A tryptophan sits on a strand of our target, a TfoX/Sxy family protein, in a site it shares with methionines, leucines and several positively charged side chains. Facing it is a nanobody, whose variants we compare one step at a time against the template, meaning the best design so far.

The target: MARDWLLEEMVREALGDTTGITEKAMFGGLCWLLDGHLLCAASQKGMMVRLGKGEDGWALAHPEIVTVTMGERTMPGWVRVPPGPSRDDDMLRRNLIDKAVTFVARLSSKPGLR

The starting nanobody: QWQLVESGGGLVQAGGSLRLSCTASGFKLSNFENGWYRQTAGNEREWVAFIDFDDNAFEADSVKGRFTISRDNAKNTVYLQMNSLKPEDTAVYYCAALAGKPHEDSWGQGTPVTVSS

The predicted pose of the binder on its target:
């Protein structure tokens, strides 16, 4: 497991008092869920952040942010932020996490999700 | 009652394949994000694979290229296709439905997989 303890604490700080957060070891690091939905992850590879399919264009305009891939497959709506910007750009990190919370909170409010 | 039941485990020689199944009852599996975890004695559960609402499939680095998660909504079932099995893949495999429940995910009871060298 390639944990980045400093980055994990920065993510916790950005999440603040958000209720319904749980943590799980996933993606080679630590993952946060909101009401059981994947929200973001942190490791020595930086952050993975769930912005939502069709809602990631603003983040992808940043030169260092890319769509998450698994081998040759791309994961639309998921972005990866390299470790440098993840640790060093506080405003970017907080904006990304705020947008992820907004997107995932909408999933939690859908009728019929259980 | 919400239930997840895993099946398809067993004993297999290294290099072999198994397909694990996890069938949900009492709820639609497609309303949740689904994952597979595994656990060896004395260790914490390790994430193996995950499929999100948009059918984006993620696999852990240790199984990448060998394991594939998929689901069949008509059968209310999520699968883990395990190819090129190694002795270090020996574990109890659990499926999970993530989301929609306060406090904890829905988990199956687990299906043991043993890979002999």
């Amino acid at each position: 497991m390639a944990r980045d303890w400093l980055l994990e604490e920065m993510v916790r700080e950005a999440l603040g008092d958000t209720t319904g957060i749980t943590e799980k070891a996933m993606f080679g690091g630590l993952c946060w869920l909101l009401d059981g939905h994947l929200l973001c992850a942190a490791s020595q590879k930086g952050m993975m952040v769930r912005l939502g399919k069709g809602e990631d264009g603003w983040a992808l305009a940043h030169p260092e942010i890319v769509t998450v891939t698994m081998g040759e497959r791309t994961m639309p709506g998921w972005v990866r932020v390299p470790p440098g910007p993840s640790r060093d750009d506080d405003m970017l990190r907080r904006n990304l996490i705020d947008k992820a919370v907004t997107f995932v909170a909408r999933l939690s409010s859908k009728p019929g999700l259980r | 009652q919400w239930q997840l039941v895993e099946s398809g485990g067993g004993l297999v020689q290294a290099g072999g394949s198994l397909r694990l199944s996890c069938t949900a009852s009492g709820f639609k599996l497609s309303n949740f994000e689904n994952g597979w975890y595994r656990q060896t004695a004395g260790n914490e559960r390790e994430w193996v694979a995950f499929i999100d609402f948009d059918d984006n499939a993620f696999e852990a680095d240790s199984v990448k290229g060998r394991f594939t998660i998929s689901r069949d909504n008509a059968k209310n079932t999520v699968y883990l296709q395990m190819n090129s099995l190694k002795p270090e893949d020996t574990a109890v495999y659990y499926c999970a439905a993530l989301a929609g429940k306060p406090h904890e995910d829905s988990w199956g009871q687990g299906t043991p997989v043993t890979v002999s060298s």

Every structure here is computed, and every effect comes from comparing modelled interfaces, with nothing measured. Numbering runs sequentially along each chain and follows no antibody scheme.

We begin with F58->L in the binder's CDR2, where the phenylalanine nestles among target F27, M48, M70, M75 and that tryptophan, W78. Does the variant still hold onto the target as well as before? No, it is predicted to hold on far less well, and it finds no reliable placement. Leucine is hydrophobic too, but probably lacks the broad, flat surface needed to fill this pocket.

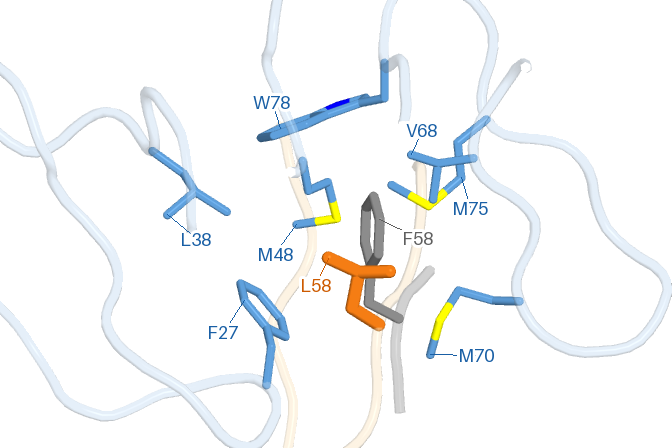
F58->L, with the old side chain gray, the new one orange, and target residues including F27, M48 and W78 blue. These views use one predicted model apiece and draw its polar contacts as dashes; the text follows the consensus of the predictions, so the two can differ.

In CDR1, binder E33 forms a salt bridge with target R50 and a hydrogen bond to the backbone of target L38. Does E33->D make the binder less effective? No, it is predicted to be about equally effective, and the template stays. Aspartate keeps both interactions and touches target H37, while binder F53 and D54 lose contact with target H37 and K53, respectively. The shorter acid apparently reaches well enough.

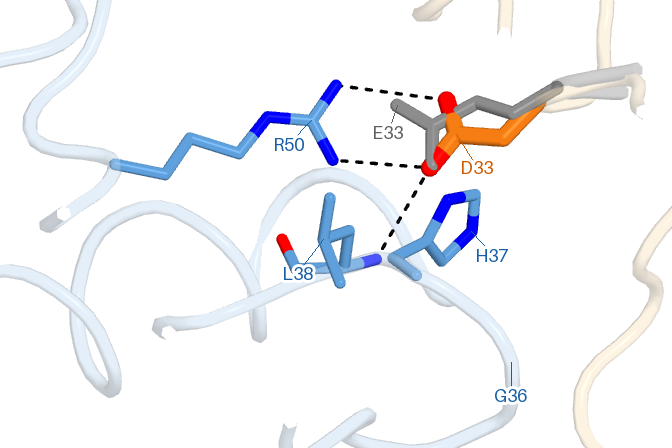
E33->D beside target H37, L38 and R50.

F58->G removes the binder's ring from the pocket around target F27 and W78. Should we worry about binding? Yes, it is predicted to worsen. Glycine only grazes target M70 and R73. Binder F50 picks up target F27 and M75, and binder E33 meets target L38, but this seems too little to repay an emptied pocket.

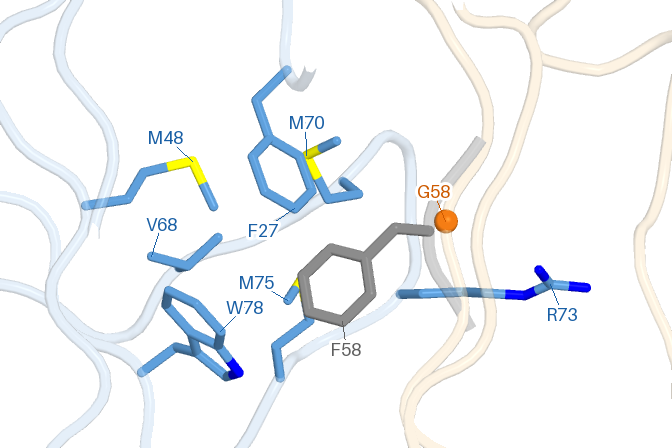
F58->G with target F27, M70, R73 and W78.

Over in CDR3, binder A99 shares a backbone hydrogen bond with target G36. Does the A99->H variant hold on more tightly? Seemingly yes: predicted binding improves, and this becomes the template. The histidine only brushes target D35 and G36, and the backbone bond is gone, so its own contacts do not explain the gain. The benefit may be indirect, since binder D52 now forms a salt bridge with target R50.

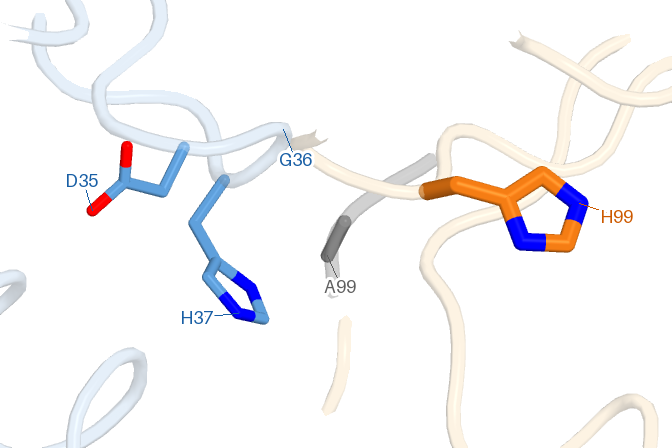
A99->H next to target D35, G36 and H37.

Also in CDR3, binder H103 has no lasting contact with the target. If we dropped H103->F from the panel, would we miss a better binder? No, it is predicted to bind about the same, so we keep the template. Phenylalanine finds no steady partner either, although binder E33 gains a hydrogen bond to target H37. Extra hydrophobic surface presumably earns little when nothing lies against it.

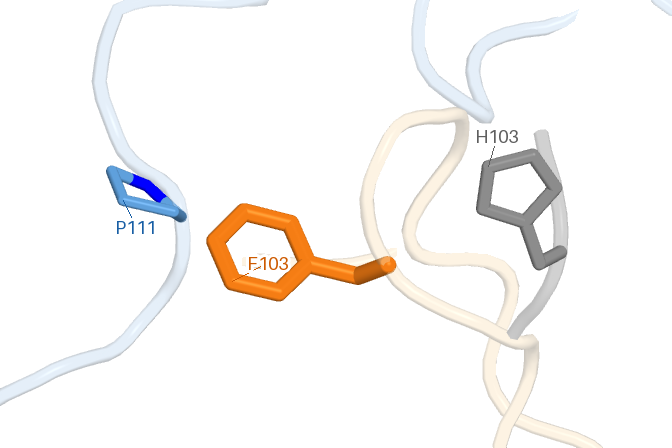
H103->F near target P111, with the old binder laid onto the new pose.

Binder N56, in CDR2, rests against target M75. With N56->I, does the nanobody hold on as well as before? No, its predicted hold is weaker. Isoleucine still meets M75, and binder P102 reaches target T22, but binder F58 loses its own contact with M75. Perhaps a branched side chain disturbs the packing at the pocket's rim.

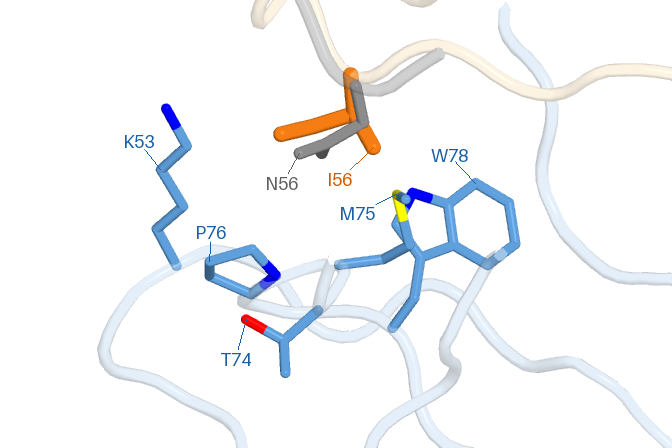
N56->I alongside target M75, P76 and W78.

Binder F50, another CDR2 residue, lies against target M26 and L38. Does F50->M render the binder less effective? No, it is predicted to be more effective, and the change joins A99->H in the template. Methionine keeps the same partners. Meanwhile binder E33 gains a hydrogen bond to target H37 and binder D54 a salt bridge to target R50, though binder N31 leaves target G112. A flexible chain may cover this hydrophobic patch while letting its polar neighbours settle better.

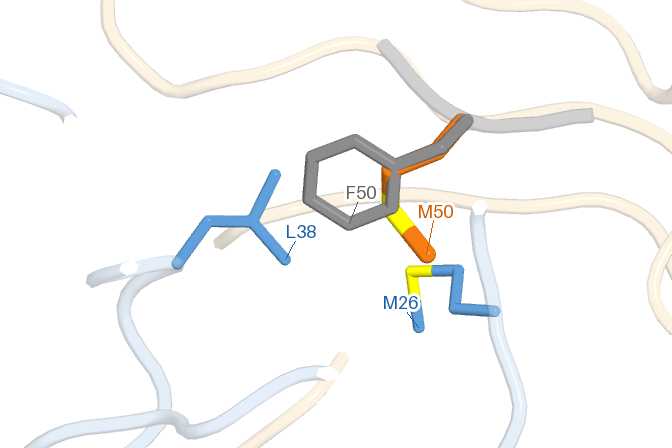
F50->M against target M26 and L38.

L98->N puts an amide in CDR3, where the binder's leucine leans on target K24. Is there reason to fear for binding? Yes, it is expected to worsen. Asparagine touches target G36 and bonds to its backbone, and binder G100 gains a backbone bond with target D35. But the packing against K24 goes, as does the bridge from binder D54 to target R50, and those losses seem to outweigh the new bonds.

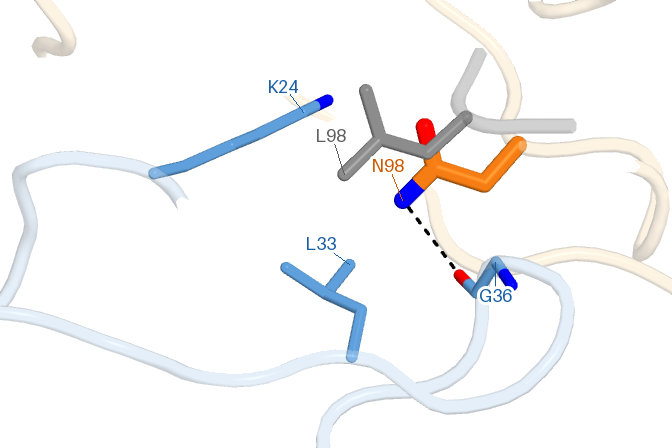
L98->N with target K24, L33 and G36.

By now binder E33 touches target H37 and L38, hydrogen bonds to both, and pairs with target R50. Does the E33->V variant grip more tightly? Seemingly not; its modelled grip loosens greatly. Valine merely skims target M26, L33 and G36, and the nanobody shifts. Despite fresh contacts elsewhere, binder D52 parts from target R50 and W78, and binder F53 from target L107. Valine is probably too short to make up for the lost polar bonds by packing.

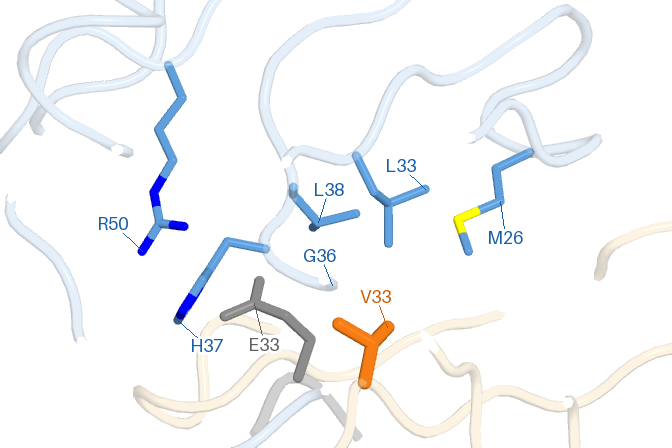
E33->V among target M26, L33, H37, L38 and R50.

In CDR2, binder E59 makes a salt bridge with target R73. Would leaving out E59->Y cost us a better binder? No, leave it out; predicted binding falls steeply. Tyrosine hardly reaches target M70. Binder N56 and A57 lose their hydrogen bonds to target P76 and R73, and binder M50 slips off target L38. The charge pair may therefore fasten this whole stretch of the nanobody.

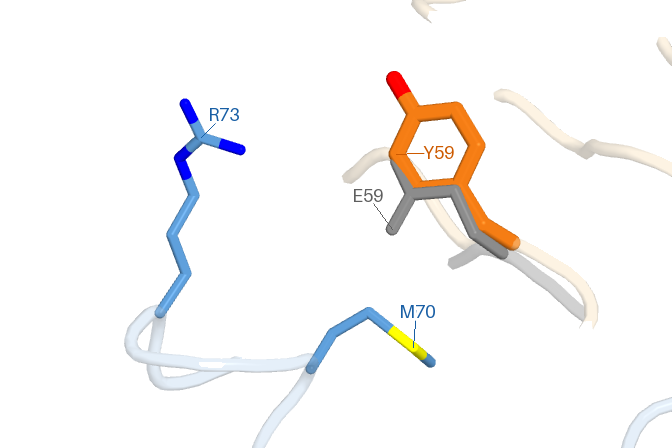
E59->Y near target M70 and R73.

The ring of binder F53, in CDR2, sits against target H37 and L107. Does the F53->K variant hold on as well as the template? Yes, about as well in the prediction, and the template stands. The lysine still lies along H37 and now bonds to the backbone of L107, while binder E33 loses its hydrogen bond to H37. It looks like an even trade, suggesting that this position does not need a ring.

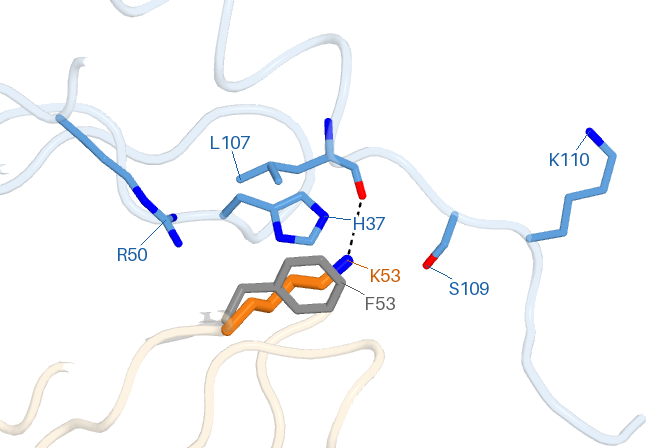
F53->K with target H37, R50 and L107.

F58->R brings a positive charge to where the binder's ring meets target F27, W78 and the surrounding methionines. Is the binder less effective for it? Yes, it is predicted to be far less effective, with no trustworthy bound arrangement. Burying a charge among hydrophobic side chains is costly, which is the likely trouble here.

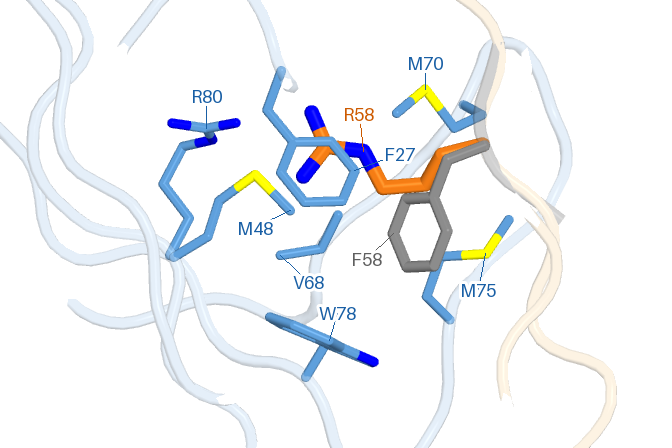
F58->R laid onto the earlier design's pose, among target F27, M48, W78 and R80.

In the present template, binder N56 touches target M75 and also bonds to the backbone of target P76. Should N56->V worry us? Yes, binding is predicted to weaken. Valine keeps the M75 contact, but its side chain cannot form the hydrogen bond. New contacts from binder D54 to target K53 and from binder L98 to target L33 apparently fail to compensate. As with isoleucine, a branched hydrophobic residue seems a poorer fit than the amide.

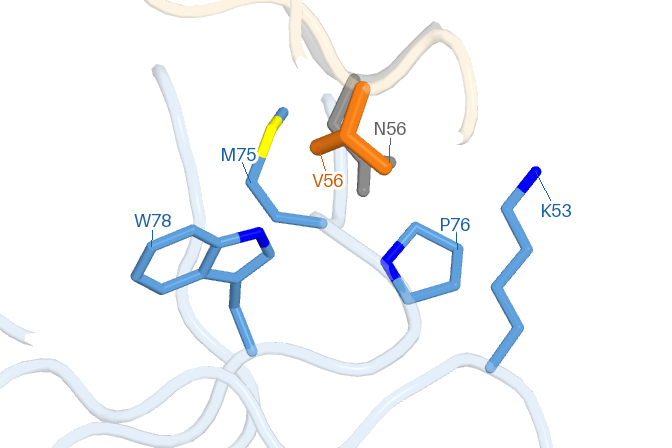
N56->V beside target K53, M75 and P76.

E33->G strips away the binder side chain that engages target H37, L38 and R50. Does this variant hold on more tightly? Seemingly not; its predicted hold is much looser. Glycine makes no stable contact, and the nanobody moves. Binder F58 gains target L38, but binder D52 again loses target R50 and W78, and binder F53 loses target L107. The glutamate appears to help set the nanobody's orientation.

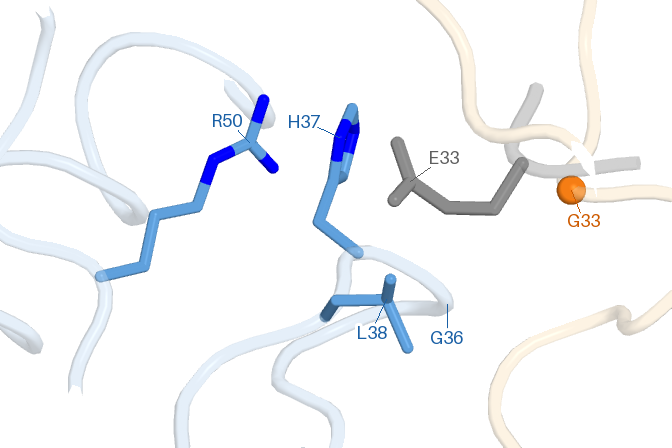
E33->G facing target H37, L38 and R50.

F58->Q offers a neutral, polar side chain in place of the binder's ring between target F27, M48, M70, M75 and W78. Would we overlook a better binder by skipping it? No, computed binding declines sharply, and no dependable pose emerges. So charge alone is unlikely to explain the arginine result: the pocket seems to want a large nonpolar ring.

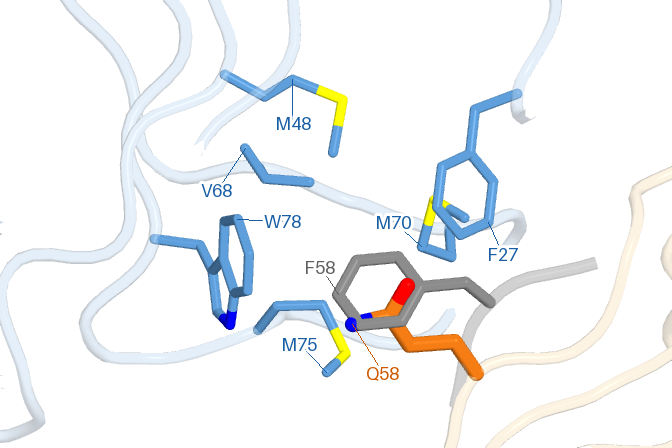
F58->Q surrounded by target F27, M48, M70, M75 and W78.

Now take E33->L, which replaces the binder's acid at target H37, L38 and R50 with a hydrophobic chain of similar size. Does it hold on as well as before? Yes, just about as well by prediction, so the template keeps its glutamate. Leucine settles against target L33 and L38 in a shifted pose. Binder D52 loses target R50 and W78, but the binder's Y37 and K64 bond to the target backbone at A25 and T69. Unlike valine or glycine, leucine may be large enough to support an alternative fit.

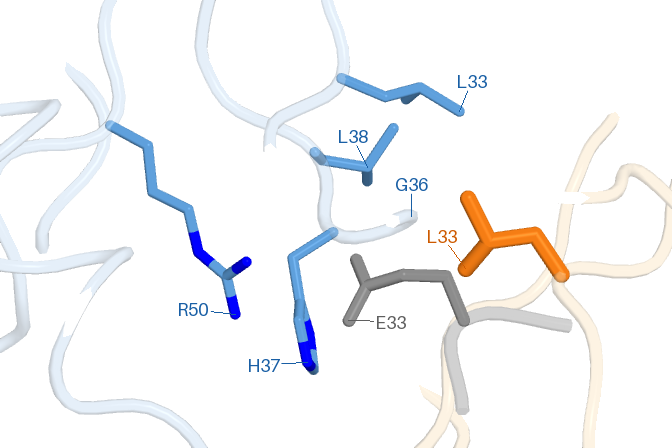
E33->L with target L33, H37, L38 and R50.

We return to F58->G, now with M50 and H99 in the binder and the ring still seated by target F27 and W78. Does it make this template less effective? Yes, far less effective, according to the prediction. Glycine again scarcely meets target M70 and R73. Binder M50 reaches target F27, but binder E33 and A57 lose hydrogen bonds to target L38 and R73. The improvements elsewhere apparently cannot stand in for a filled pocket.

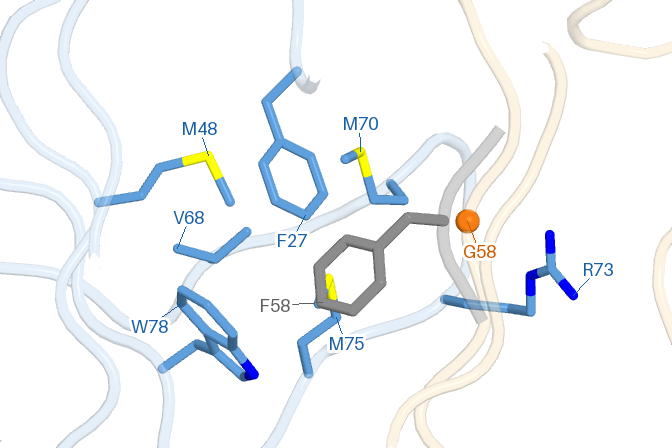
F58->G in the current template, with target F27, M70, R73 and W78.

Binder D105, in CDR3, forms a salt bridge with target K24. Need we be concerned about D105->E? Yes, binding is predicted to worsen. The bridge survives and binder L98 gains target L33, yet binder D54 loses its bridge to target R50. The longer acid may nudge the nanobody out of position, though the local contacts do not show how.

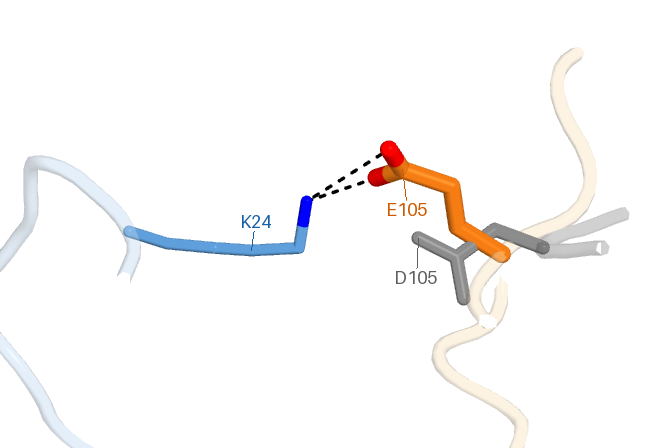
D105->E opposite target K24.

F53->T places a small hydroxyl-bearing residue where the binder's ring touches target H37 and L107. Does this variant grip more tightly? Seemingly yes: its predicted binding is stronger, and it becomes the template. Threonine gives up the ring's packing and hydrogen bonds to target R50. That probably reinforces the polar cluster that binder E33, D52 and D54 already form around this arginine.

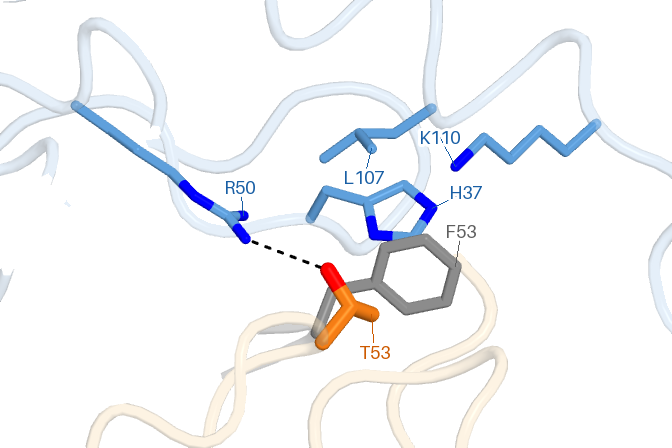
F53->T beside target H37, R50 and L107.

The best design overall carries F50->M + F53->T + A99->H. It is predicted to bind far better than the start, and its interface is modelled with confidence.

Its sequence: QWQLVESGGGLVQAGGSLRLSCTASGFKLSNFENGWYRQTAGNEREWVAMIDTDDNAFEADSVKGRFTISRDNAKNTVYLQMNSLKPEDTAVYYCAALHGKPHEDSWGQGTPVTVSS

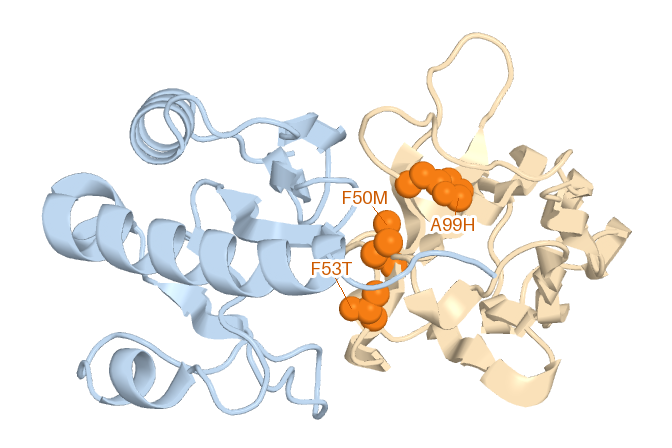
The whole final complex, with the target pale blue, the binder pale orange, and the side chains that differ from the start as orange spheres.

What, then, does this target want from a binder? The predictions favor phenylalanine at binder position 58, filling the pocket of target F27, M48, M70, M75 and W78. Nearby, they prefer flexible methionine to phenylalanine at binder position 50, against target M26 and L38. Around target R50 they favor acids and a small hydrogen-bonding residue, supplied by binder E33, D52, D54 and T53. Position 33 also accepts aspartate, or leucine in a different pose.

Toward the edges, the predictions favor binder E59 paired with target R73, binder N56 beside target M75 and P76, and binder D105 and L98 at target K24. Histidine is preferred to alanine at binder position 99, perhaps indirectly.

In the binder, they argue against smaller, polar or charged replacements at 58, valine or glycine at 33, branched hydrophobic residues at 56, and trading the acid at 59 for tyrosine. Even a longer acid at 105 or a new hydrogen bond at 98 comes with weaker predicted binding, so judge each change by what happens across the whole interface.